The target was the PTS EIIA type-1 domain of the PTS system glucose-specific EIICBA component from Geobacillus stearothermophilus.

Target sequence: DQVFSQKMMGDGFAVMPTDGTVVSPVDGKIINVFPTKHAIGIQSAGGHEILIHVGIDTVKLNGQGFEALVKEGDEVKKGQPILRVDLDYVKQNAPSIVTPVIFTN

Starting minibinder sequence: SAILVGMNIKEALELVLGSVERFAEKYEELEIEMLIRAAKKNGPKTREIAEKLERILAEVKRARQ

A model of the two together, with the target as the first chain:
């Protein structure tokens, strides 16, 4: 929810994923899928940029445990799956699955 | 499929800053720039985070020349 994402948590918040399917929080466009697939940038239809960074130190996993379901330039709808994460693998190989969601503008 | 964690923007940025500090070479410049924008947008609360990220970005750019 655009209002929820901006107003309740200021310009960001974090979630603890309970399953491995990450969805877009907004209607928008994929700005980039990080090469290691642990993070995705989205520009909302309202013009905000959102960074979803799955887990802590997960960049070190070099894409293992992550499957991108979208690519740069794709249009997405709120609730659309964008990333599949093997949560058990990530929990075992990184310090945390806590997932910062940050509004960058 | 997720539980909201009681965490403010400073705490969220600090978590990602830690990963960037430990693994700077694995981050694209665009990723670090996005984080700098977020930190600067949030004013004095996150100024130190922005300064640290700016130093890391400069180091990354230098190393990749």
């Amino acid at each position: 929810d655009q209002v929820f994402s901006q107003k309740m948590m200021g310009d960001g918040f974090a979630v603890m994923p309970t399953d491995g399917t990450v969805v877009s929080p907004v209607d928008g466009k994929i700005i980039n899928v990080f090469p290691t697939k642990h993070a995705i940038g989205i520009q909302s239809a309202g013009g905000h940029e959102i960074l979803i960074h799955v887990g802590i130190d997960t960049v070190k996993l070099n894409g293992q445990g992550f499957e991108a379901l979208v690519k740069e330039g794709d249009e997405v709808k709120k609730g659309q799956p964008i990333l599949r994460v093997d949560l058990d693998y990530v929990k075992q190989n990184a310090p945390s699955i806590v997932t910062p969601v940050i509004f960058t503008n | 499929s997720a539980i909201l964690v009681g965490m403010n923007i400073k705490e969220a940025l600090e978590l990602v800053l830690g990963s960037v500090e430990r693994f700077a070479e694995k981050y694209e410049e665009l990723e670090i720039e996005m984080l700098i924008r977020a930190a600067k947008k949030n004013g004095p609360k996150t100024r130190e985070i922005a300064e640290k990220l700016e130093r890391i970005l400069a180091e990354v750019k230098r190393a990749r020349q």

All structures and effects on binding described here were computed, and are best read as plausible predictions rather than measurements.

## Mutant 1: K41N

The model suggested that K41N, in the binder's second helix, left affinity about where it was. The lysine had formed a salt bridge with target D11. Asparagine gave this up but stayed against target N105 and hydrogen-bonded to the backbone of target T104, so the charge pair appeared dispensable. The starting design was retained.

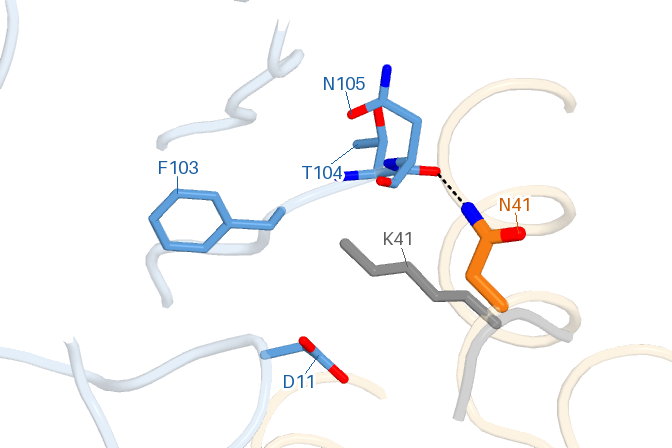
K41N near target D11, T104 and N105, with the old side chain in gray, the new one in orange and target residues in blue. Throughout, dashed lines are the polar contacts of just the one model drawn; the discussion ignores those that don't recur across predictions.

## Mutant 2: V5L, E31V

V5L and E31V were evaluated together for their effect on binding, and the prediction was neutral. In the binder's strand, leucine preserved the backbone hydrogen bond to target A14 while exchanging contact with target M16 for V98. In the second helix, valine touched target F34, as glutamate had, and also reached target L51. Neither substitution was kept.

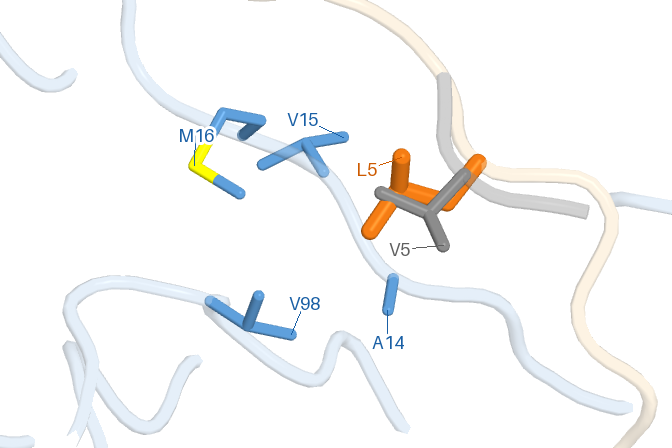
V5L with target A14, V15, M16 and V98.

## Mutant 3: S1K

In predicted binding, S1K roughly matched the starting design and was set aside. The binder's first residue kept its backbone pairing with target T18 and extended it to target D19. Such bonds do not require a particular side chain, which may explain why lysine offered no advantage.

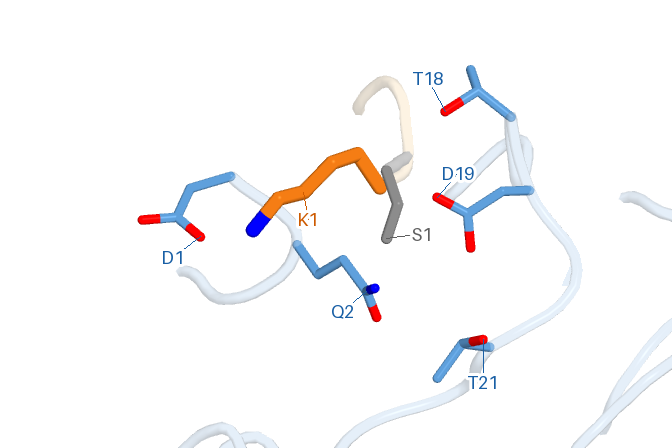
S1K beside target T18 and D19.

## Mutant 4: S19R, Y27W, N42Y

The model suggested that S19R, Y27W and N42Y together left affinity far lower, and they were discarded. Binder S19 had hydrogen-bonded to target D57, binder Y27 to target H53, and binder N42 had rested against target D11. The mutant could not be placed reliably on the target. Larger side chains may have crowded these polar sites, but no single substitution could be blamed.

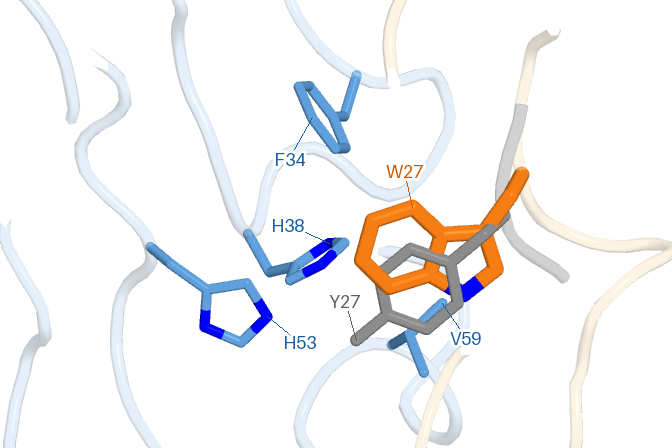
Y27W with target F34, H38, H53 and V59.

## Mutant 5: L4I, K26P

For L4I with K26P, the predicted effect on binding was strongly favorable, making this the best design so far. Leucine had lain against target F4 and F13, whereas isoleucine only grazed target A14 and V15. Proline kept the lysine's contact with target V59 but lost those with target K60 and N62. Nearby, binder Y27 settled against target H38, and binder E31 gained a hydrogen bond to it.

Since both substituted residues lost contacts, their own interactions did not explain the gain. Proline may have stiffened the loop between the helices, although neither substitution was tested alone.

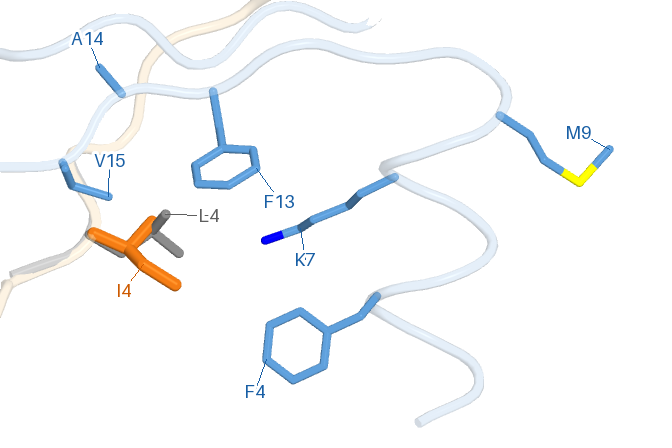
L4I with target F4, F13, A14 and V15.

## Mutant 6: I3T, G6T, L30V

The set I3T, G6T and L30V was computed to bind about as well as the best design so far, and was not adopted. Binder T3 maintained backbone pairing with target M16 but lost contact with target T18, while binder T6 merely brushed target K7. The shorter valine at position 30 retained target F34 and released target N32.

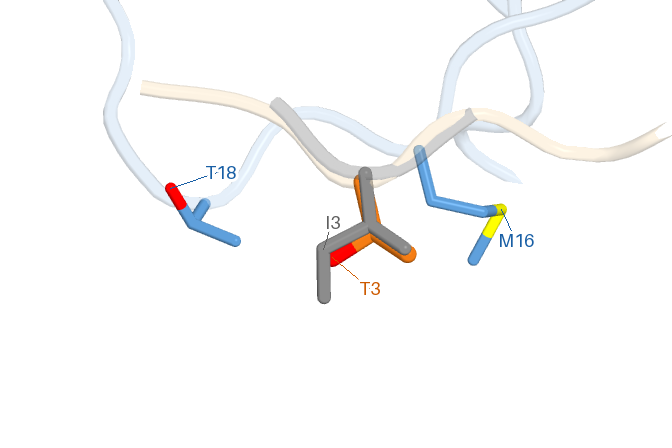
I3T beside target M16 and T18.

## Mutant 7: F23N

The model put affinity slightly higher after F23N, which was carried forward. Phenylalanine had leaned on target D57 and K60 from the loop between the helices. Asparagine instead hydrogen-bonded to target D57 and touched target V59, while binder S19 lost one of its bonds to that aspartate. This exchange of polar partners may account for the small size of the gain.

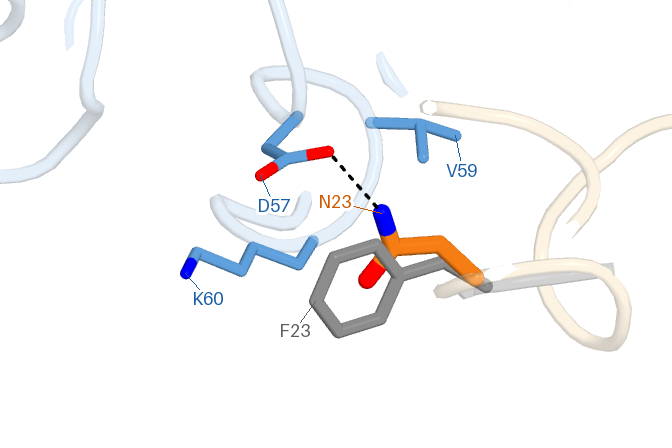
F23N with target D57, V59 and K60.

## Mutant 8: I9K, K41Y

I9K and K41Y were assessed as a pair, and the binding prediction was neutral. Lysine at position 9 traded nonpolar contact with target I102 for contact with target G12 and a hydrogen bond to the backbone of target F103. Tyrosine at 41 stayed against target N105 without the salt bridge to target D11. Gains and losses may have balanced, and the pair was dropped.

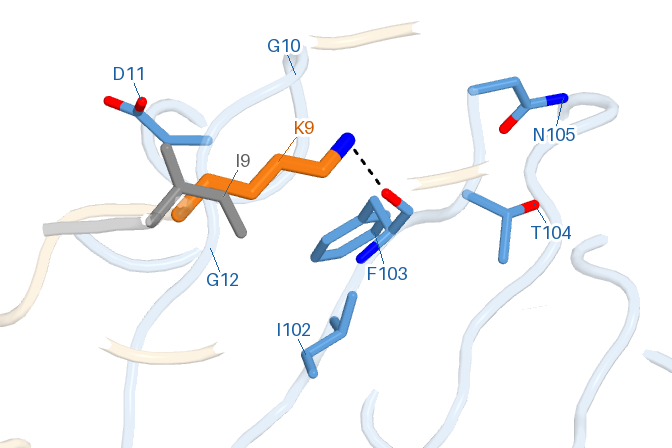
I9K with target D11, G12, I102 and F103.

## Mutant 9: S1N

S1N underperformed the best design so far in predicted binding and was rejected. Serine had hydrogen-bonded to target T18 and D19. Asparagine held the former but turned from the latter toward target D1, while binder A2 and I3 lost their respective contacts with target V15 and T18. The substitution seemed to unsettle the beginning of the strand.

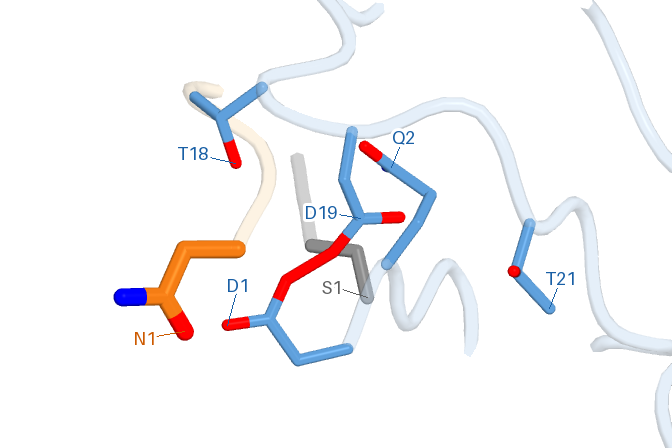
S1N with target D1, T18 and D19.

## Mutant 10: V16I, S19D

According to the model, V16I and S19D in the first helix left affinity much lower, and neither was kept. Isoleucine touched target H53 and P100, as valine had. Aspartate gained a hydrogen bond to target H53 but brought its negative charge close to target D57. Repulsion was a plausible cause, though a cost from the bulkier isoleucine could not be excluded.

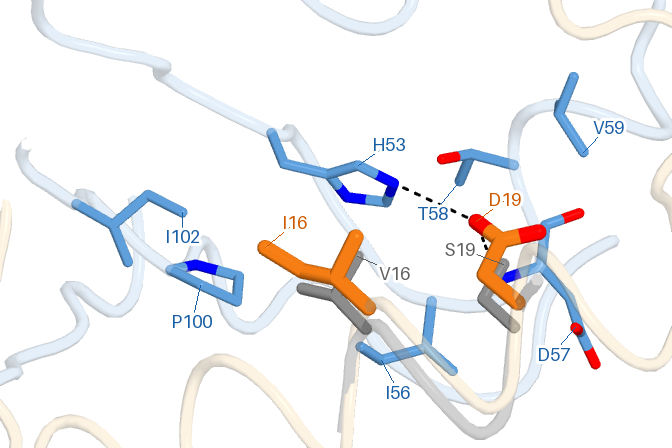
S19D and V16I with target H53, D57 and P100.

## Mutant 11: I9H, E31F

The predicted effect of I9H with E31F on binding was strongly unfavorable, and the pair was discarded. Histidine preserved contacts with target D11 and I102 and added a hydrogen bond to the backbone of target F103. Phenylalanine lay among target F34, A39 and L51 but could not replace the glutamate's hydrogen bond to target H38. That loss was a reasonable suspect, although this mutant did not isolate it.

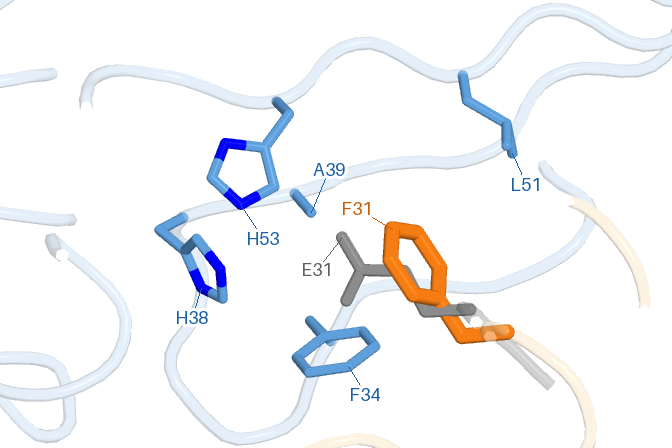
E31F with target F34, H38, A39 and L51.

## Mutant 12: G6T, M7N, N23F

The set G6T, M7N and N23F outperformed the best design so far in modelled binding and replaced it. Where glycine had made no lasting contact, threonine rested on target A14 and paired with its backbone. Asparagine at position 7 gave up the methionine's contact with that alanine, and the restored F23 returned to target D57 and K60. Binder S19 regained its second bond to target D57, while binder A12 and L15 reached target F13 and P100, respectively.

Longer strand pairing may have helped. However, G6T had formed no such bond in mutant 6, where M7 was present, so the neighboring substitutions may have worked together.

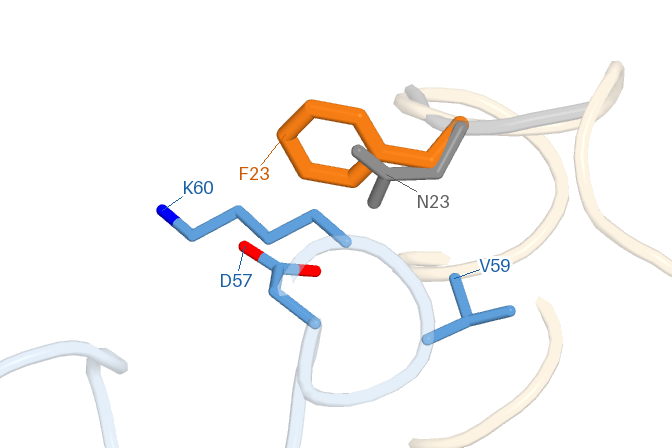
N23F with target D57, V59 and K60.

## Mutant 13: N42E

The model suggested that N42E left affinity essentially unchanged, and it was not retained. Asparagine had scarcely reached target D11, whereas glutamate lay against it, placing like charges together. At this apparently peripheral position, a flexible side chain and surrounding water may have softened the repulsion.

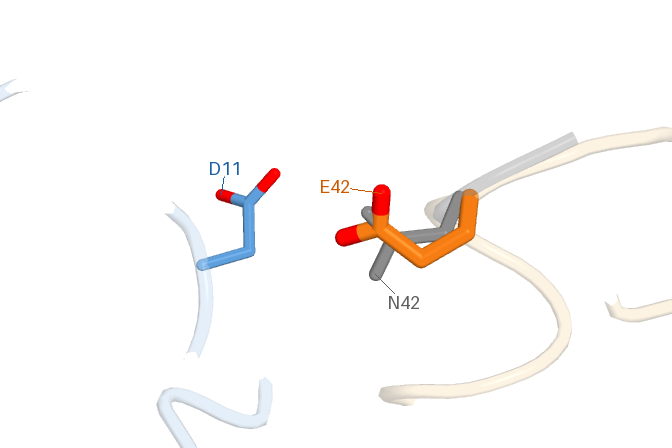
N42E beside target D11.

## Mutant 14: E31V

E31V was evaluated alone, and the binding prediction was strongly unfavorable, so glutamate stayed. Valine preserved contact with target F34 and L51 but lost the hydrogen bond to target H38. Binder Y27 shifted to bond with that histidine, and binder E28 lost contact with target F34 and P35.

The same substitution had been tolerated alongside V5L in mutant 2, whose parent lacked the bond from binder E31 to target H38. The glutamate's value thus seemed to depend on the surrounding design positioning it for that bond.

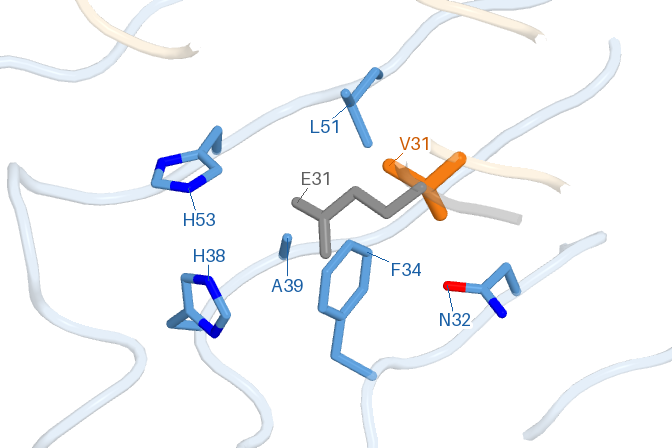
E31V with target F34, H38 and L51.

## Mutant 15: A2F, N7M, N8D

The set A2F, N7M and N8D fell far below the best design so far in predicted binding and was rejected. Phenylalanine touched target V15, as alanine had, and position 8 remained at the fringe of target G12. Methionine returned to target A14 and also met target F13, while binder T6 lost both its backbone bond and its packing with target A14. This suggested competition between binder M7 and T6, though the other substitutions may have contributed.

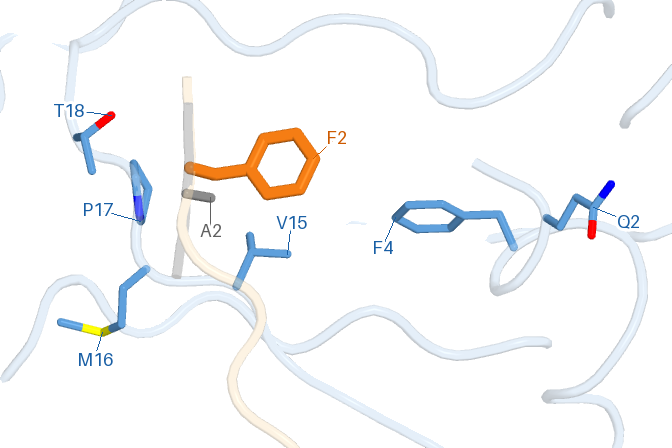
A2F with target Q2, F4 and V15.

## Mutant 16: A2L

Modelled affinity stayed about where it was after A2L, which was not adopted. Leucine kept contact with target V15 and added target F4, but binder S1 lost a bond to target D19 and binder I3 slipped from target T18. The position apparently had room for a larger side chain without rewarding it.

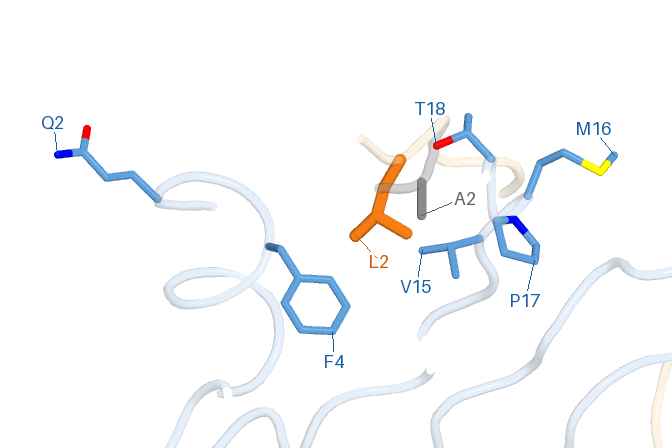
A2L with target F4, V15 and T18.

## The resulting interface

The best design overall was mutant 12, which differed from the start by L4I, G6T, M7N and K26P and was predicted to bind far better.

Final sequence: SAIIVTNNIKEALELVLGSVERFAEPYEELEIEMLIRAAKKNGPKTREIAEKLERILAEVKRARQ

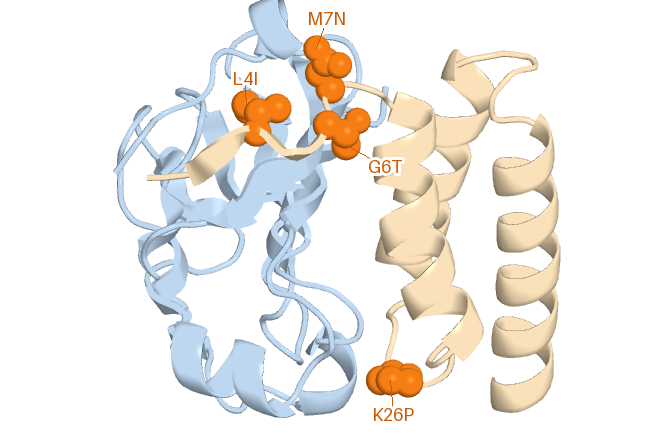
The final complex, with the target in pale blue, the binder in pale orange and side chains that differ from the start as orange spheres.

The predictions favored a binder strand paired through its backbone with target A14, M16 and T18. Serine or lysine served at binder position 1, and T6 did best in company with N7. P26 belonged to the largest gain, although it shared the credit with I4.

On the helices, the favored design placed nonpolar side chains against nonpolar target residues: binder L13 on I102, binder L15 and V16 on P100, and binder M34 and L35 on L51. Most of these were never varied. Around them, a small neutral hydroxyl at binder S19 engaged target D57, the phenol of binder Y27 bonded to target H53, and the carboxylate of binder E31 bonded to target H38. The last had the clearest support from a single substitution. Binder positions 2, 23, 41 and 42 were more permissive.

The predictions argued against asparagine at binder position 1 and a nonpolar residue at 31 once its histidine bond had formed. With less certainty, because the substitutions came in groups, they also disfavored charge at 19, extra bulk at 19 and 27, and a return to methionine beside T6.